Mutational analysis of a minibinder against RpoE

The site on the RNA polymerase sigma factor RpoE from Myxococcota posed a mixed chemical problem: its helices presented nonpolar side chains among arginines and carboxylates, which are costly to remove from water. A 69-residue helical minibinder was varied against this surface. All structures and binding outcomes were computed, and none was tested experimentally.

Target sequence: MFRAELGWVCNTLRRLGVREADVEDAAHDVFVTFHRRLADYDPARPVRAWLGGIAYRVASDHRRRAHVRREFADDTIEVVDPQGGADDALAEKQTRALVLSALQEVQEERRPVLVLHDIDGIAMPAIAESLSIPLNTAYSRLRLARADFRRAVERLRAQEQA

Starting binder: MSKLKRRGFRVLRAWERFLEKEPDDPDLRFFLRFLAILIFEKFGFDAEDYFDLSDEELIAELKKLVEER

Folding the sequences together gives this model.
Amino acid sequence: MFRAELGWVCNTLRRLGVREADVEDAAHDVFVTFHRRLADYDPARPVRAWLGGIAYRVASDHRRRAHVRREFADDTIEVVDPQGGADDALAEKQTRALVLSALQEVQEERRPVLVLHDIDGIAMPAIAESLSIPLNTAYSRLRLARADFRRAVERLRAQEQA
Amino acid sequence: MSKLKRRGFRVLRAWERFLEKEPDDPDLRFFLRFLAILIFEKFGFDAEDYFDLSDEELIAELKKLVEER
């Protein structure tokens, strides 16, 4: 149970733009915050809606820290992929990387609604509550995020034509 | 057959492979749905009409579009 939520939180943070090098620290911050706020937990609300809202705030903080760090040397993490042209596991990694790249082109405030609703299937009222936004705002952000993602996918697919 | 119908057919094939494996891969599922919806938009349909369809319903609509009778 907890391992499933840890994996989900890490994936959600990646989708929200947290760099791979920072994901474990950000996940720790999410669970520290969740534990600290357990007394306020509403059991009628899905736990992943709660964690998703926390993850968004943590991701926003880590993005601000990453922006400051970009003024220093770029630390490129080069992971050797020995399975170029390999099996279904490679295809899944390539798809995940493409989805993550396209998500970074979705406007930051719109992105969590798309991620939590369209990827993870969380109901819009729970998302709106977790993000502290009106329900109509959440639906508007979802529509705009879908348009942003569509444009990103078209752009990235055009680049792959080479 | 049009270039767009060929794209739709490729999406359909990829989705059939996904369902055959039945992996717990929400990113791939999301991407396949989005590619299908993009096909409908390119044919002039309103993409927003397709986001609320189930996977099964969306696949059935895509099949009709590319294999039309």

Each variant was made from the best design so far, termed the incumbent, and mutations were carried forward only where stated. Residues belong to the binder unless assigned to the target.

1. Lys21Gly with Phe34Pro appeared to impair predicted binding severely. Lys21 had formed a salt bridge with target Asp88, and Phe34 had rested against target Arg146, Phe149 and Arg150. No reliable complex was obtained. Proline may have disrupted helix 2, although neither mutation was tested alone.

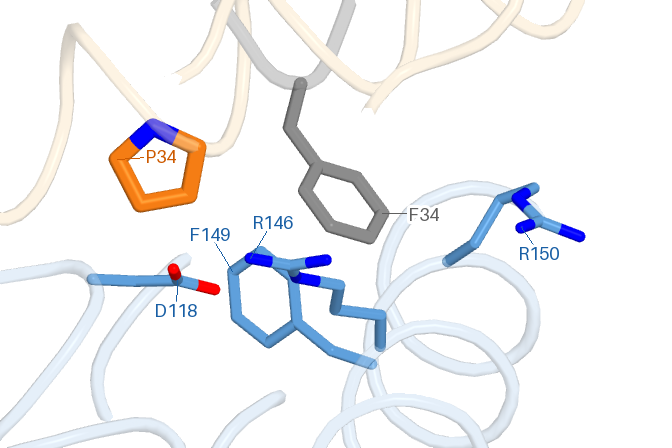
Phe34Pro (old side chain gray, new orange) with target Asp118, Arg146, Phe149 and Arg150 (blue). The close-ups each come from a single predicted structure, whose polar contacts are dashed; the text goes by what most predictions agree on, which may be fewer bonds.

2. The Lys21Asn and Phe31Trp variant was compared with the incumbent, and its predicted binding was judged equivalent. Asn21 gave up the salt bridge, while Trp31 kept the contacts with target Thr95, Leu98, Val99 and Val153. This patch apparently accommodated a larger ring, although Phe30 lost contact with target Val99.

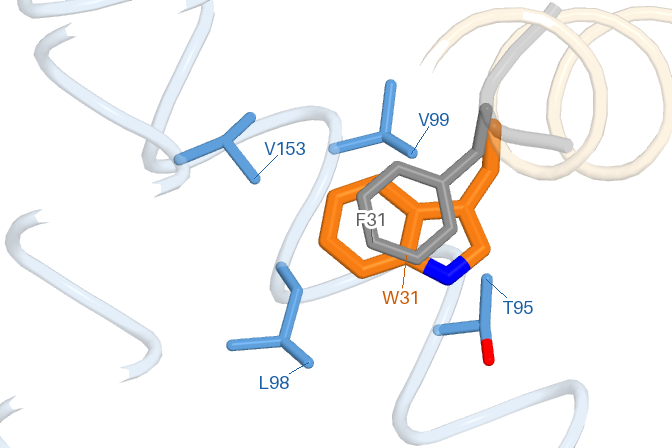
Phe31Trp with target Thr95, Leu98, Val99 and Val153.

3. Judged against the incumbent, Phe51Ile conferred diminished predicted binding. Phe51, in helix 3, had lain against target Arg146, and the variant could not be placed with confidence. A branched aliphatic group probably substituted poorly for a flat ring beside arginine.

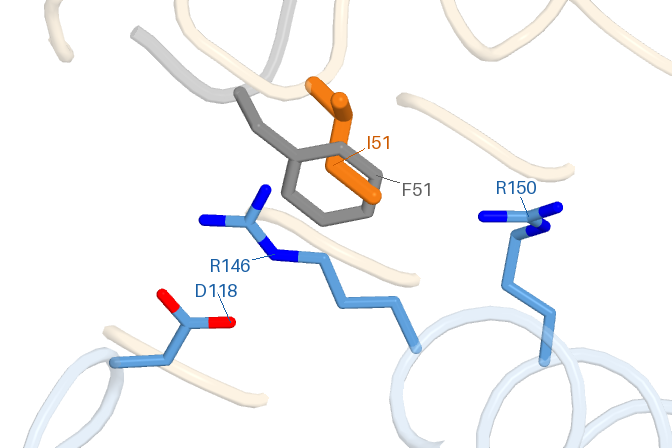
Phe51Ile with target Asp118, Arg146 and Arg150.

4. With Phe51Lys, the design was predicted to bind far less readily. No dependable binding mode emerged. The mutation removed the ring and presumably brought a repelling positive charge toward target Arg146.

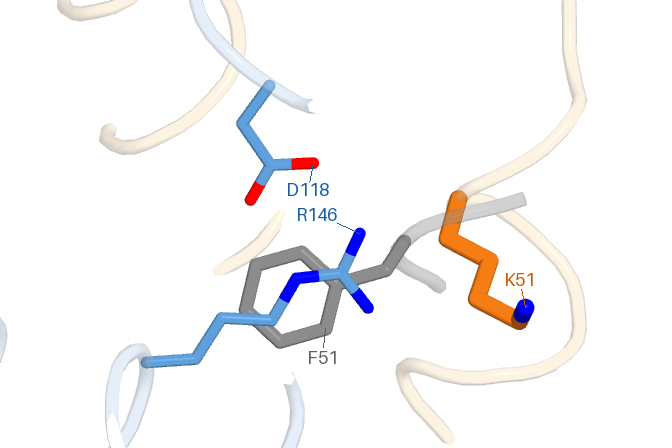
Phe51Lys with target Asp118 and Arg146.

5. As a result of Phe30Arg, much predicted affinity was lost. Phe30, in helix 2, had occupied a pocket formed by target Val99, Leu114, Asp118, Ile119 and Phe149. Arginine left the docking uncertain, suggesting that this mostly nonpolar pocket disfavored a cation despite its aspartate.

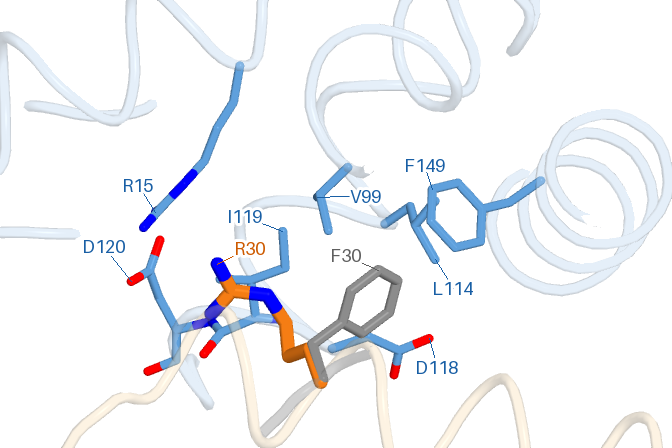
Phe30Arg overlaid on the earlier pose, near target Val99, Leu114, Asp118, Ile119 and Phe149.

6. Asp52Glu appeared to have little effect on predicted binding. Neither acid at this loop position engaged the target steadily. Contacts of Phe30, Phe34 and Leu38 with target Val99, Arg146 and Glu154, respectively, lapsed without evident cost.

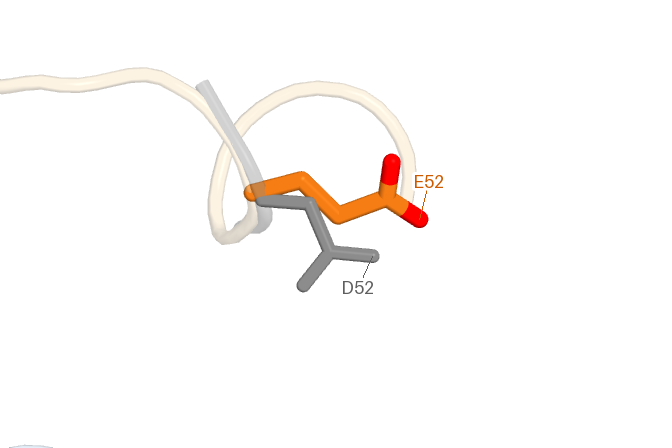
Asp52Glu, with no target residue close enough to be drawn.

7. The Phe34Ala variant was judged equivalent to the incumbent in predicted binding. Alanine retained target Phe149 but no longer reached target Arg146 or Arg150. New contacts may have compensated: Arg7 formed a salt bridge with target Glu154, Lys42 lay against that same residue, and Phe51 reached target Arg150.

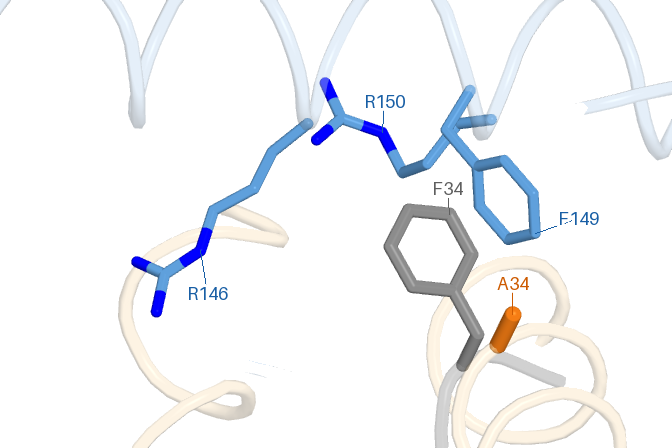
Phe34Ala with target Arg146, Phe149 and Arg150.

8. Relative to the incumbent, Phe30Asp with Leu38Val conferred greatly diminished predicted binding. Phe30 had filled its pocket and Leu38 had covered target Arg150, Val153 and Glu154, but the variant gave no credible complex. Burial of a carboxylate was a likely cause, though the two effects were not separated.

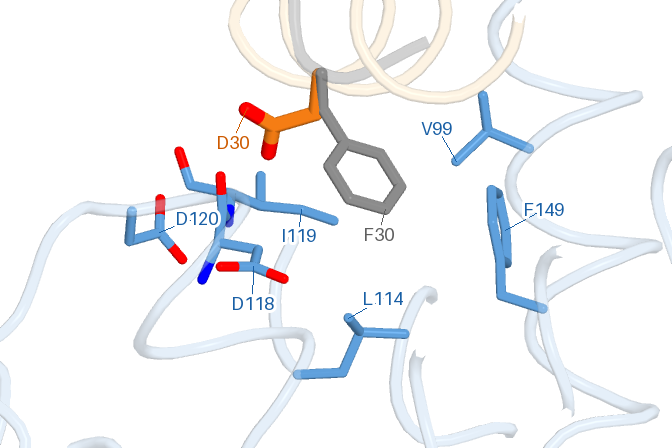
Phe30Asp overlaid on the earlier pose, near target Val99, Leu114, Asp118, Ile119 and Phe149.

9. With Phe31Ser, the design was expected to bind less readily. The ring had covered target Thr95, Leu98, Val99 and Val153, whereas serine only grazed target Thr95, Arg96 and Val99. Phe34 and Leu38 also shed contacts. The lost nonpolar packing probably outweighed a new contact between Leu28 and target Glu92.

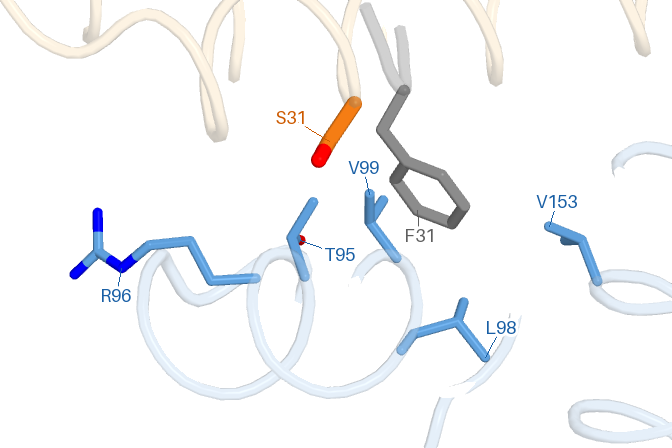
Phe31Ser with target Thr95, Arg96, Leu98, Val99 and Val153.

10. Phe30Asn led to a large loss of predicted affinity. The binder had no well-defined placement once the ring left the pocket. Because asparagine is neutral, charge alone seemed insufficient to explain the losses at this position; nonpolar bulk probably mattered.

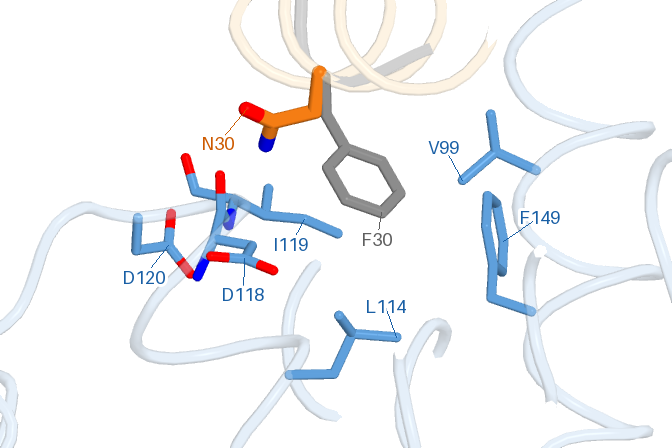
Phe30Asn overlaid on the earlier pose, near target Val99, Leu114, Asp118, Ile119 and Phe149.

11. Phe51Leu appeared to impair modelled binding. Leucine still lay against target Arg146, whose salt bridge switched from Glu48 to Asp52, and Leu28 reached target Glu92. Hydrophobic contact alone thus seemed inadequate, consistent with arginine's preference for an aromatic face.

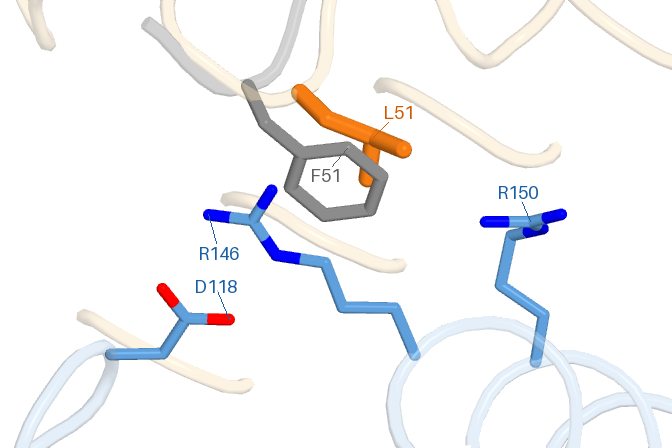
Phe51Leu with target Asp118, Arg146 and Arg150.

12. The Phe30Glu variant was compared with the incumbent, and its predicted binding was judged far worse. The complex was again poorly defined. Glutamate presumably failed to replace the ring's packing while introducing a like charge beside target Asp118.

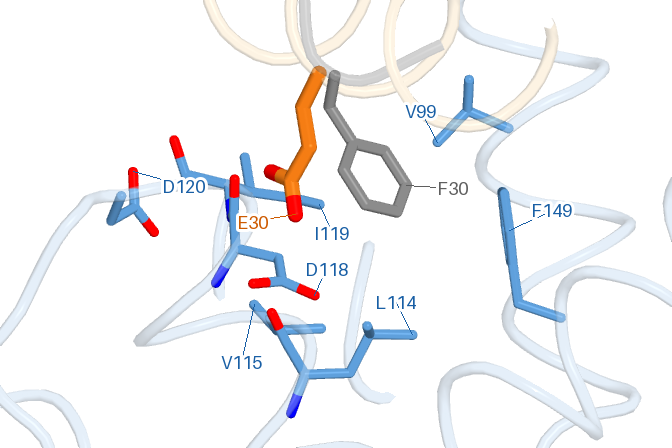
Phe30Glu overlaid on the earlier pose, near target Val99, Leu114, Asp118, Ile119 and Phe149.

13. Judged against the incumbent, Leu38Val with Phe51Tyr conferred greatly improved predicted binding, and both were carried forward. Tyr51 kept a ring against target Arg146, while Val38 withdrew from target Val153 and Glu154 and only brushed target Arg150. Leu28, Phe31 and Phe34 gained contacts with target Glu92, Phe149 and Val153, respectively. Phe34 left target Arg146, and Lys42 lost its salt bridge to target Glu154. Helix 2 may have seated more snugly, but neither mutation could be credited alone.

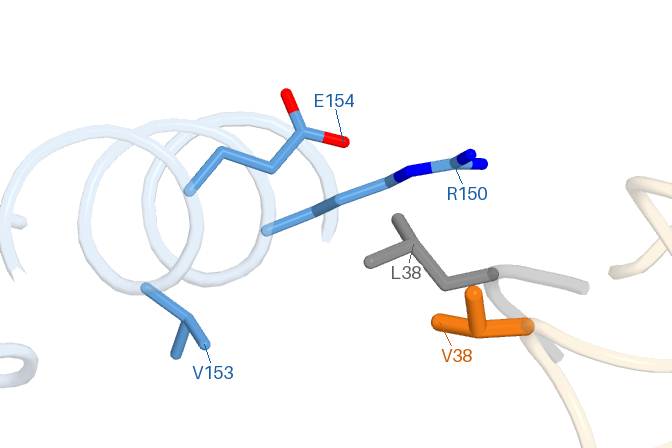
Leu38Val with target Arg150, Val153 and Glu154.

14. With Leu28His and Glu48Gln, the design was predicted to bind much as before. His28 preserved the packing against target Glu92 and Thr95. Gln48 exchanged the salt bridge to target Arg146 for marginal contact with target Arg143 and Arg146, suggesting that the ion pair was dispensable.

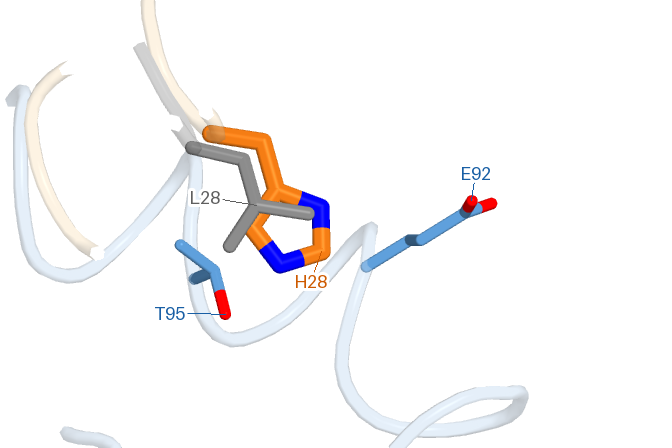
Leu28His with target Glu92 and Thr95.

15. As a result of Phe30Tyr and Glu48Trp, predicted affinity fell. Tyr30 stayed in the pocket but lost target Val99, and Phe31 lost target Phe149. Trp48 replaced the salt bridge with packing against target Arg143 and Arg146. Either a hydroxyl in the pocket or the bulky indole could have been responsible.

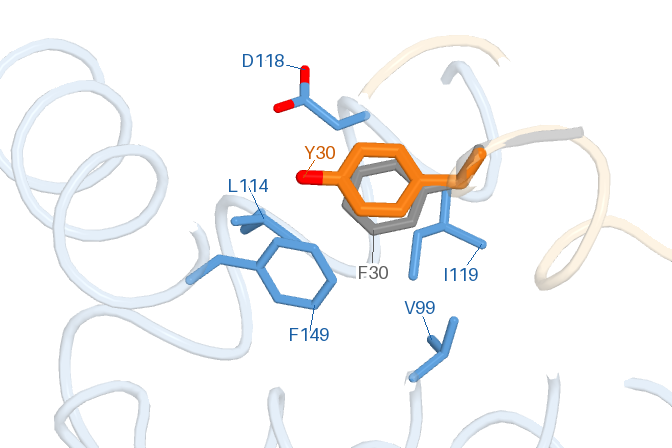
Phe30Tyr with target Val99, Leu114, Asp118, Ile119 and Phe149.

16. Glu48Asp appeared to leave predicted binding essentially unchanged. The shorter acid no longer paired with target Arg146 and only skimmed target Arg143, again implying that this salt bridge contributed little.

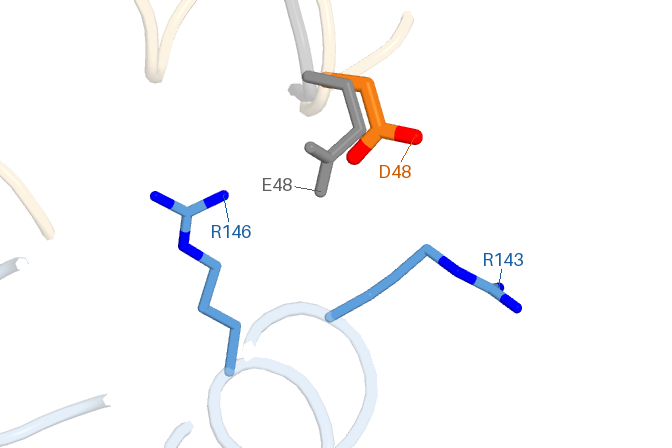
Glu48Asp with target Arg143 and Arg146.

17. The Pro23Asn variant was judged better in predicted binding and became the incumbent. Proline had made no persistent target contact from its loop, whereas asparagine lightly touched target Glu92. A hydrogen-bond donor or a freer backbone may have helped, although the contact was slight.

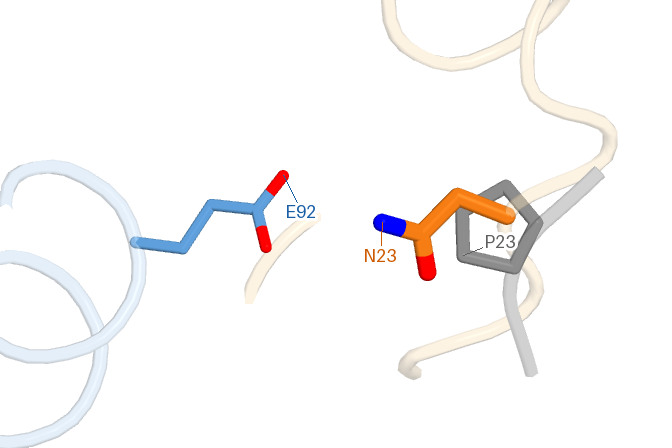
Pro23Asn with target Glu92.

18. Relative to the incumbent, Lys21Asp with Pro26Ala conferred no clear change in predicted binding. Lys21 had been only glancing off target Asp88, and Asp21 approached the like charge of target Glu92 without apparent penalty. Ala26, like proline, made marginal contact with target Arg15 and Ile119. Both positions seemed peripheral.

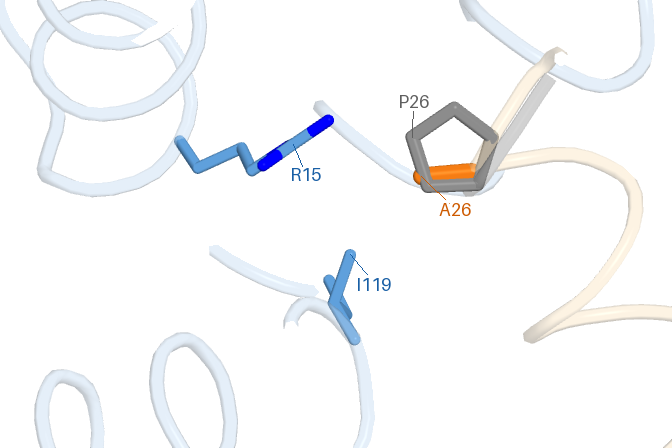
Pro26Ala with target Arg15 and Ile119.

19. With Leu35Gln, the design was predicted to bind more readily, and the mutation was retained. Both side chains made only faint contact with target Arg157 from helix 2, so the contacts did not explain the gain. An amide may have suited this charged edge better.

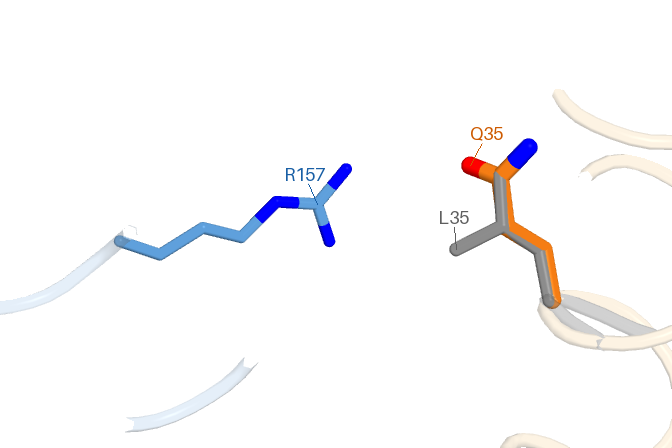
Leu35Gln with target Arg157.

The best design overall carried Pro23Asn, Leu35Gln, Leu38Val and Phe51Tyr. Its interface was modelled with confidence, and its predicted binding was far better than that of the starting binder.

Final binder: MSKLKRRGFRVLRAWERFLEKENDDPDLRFFLRFQAIVIFEKFGFDAEDYYDLSDEELIAELKKLVEER

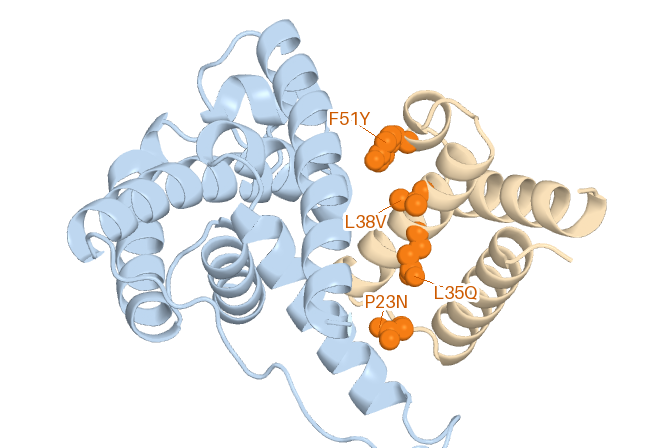
The final complex, with the target pale blue, the binder pale orange and side chains differing from the start as orange spheres.

The predictions favored an aromatic core on helix 2: phenylalanine at position 30 in the pocket around target Leu114, Ile119 and Phe149, and a large ring at position 31 over target Leu98, Val99 and Val153. They also favored an aromatic residue at position 51 against target Arg146; in the final model, Tyr51, introduced together with the smaller Val38, additionally hydrogen-bonded to target Arg150.

At the rim, the predictions preferred neutral amides at positions 23 and 35, with Asn23 finally hydrogen-bonding to target Glu92. Asp25, Asp27 and Glu41 paired with target Arg96, Arg15 and Arg150, respectively, but were never varied, while positions 34, 48 and 52 tolerated some change. The substitutions to avoid, by these predictions, were charged or small polar residues at position 30, serine at 31, aliphatic or cationic residues at 51, and probably proline in the middle of helix 2.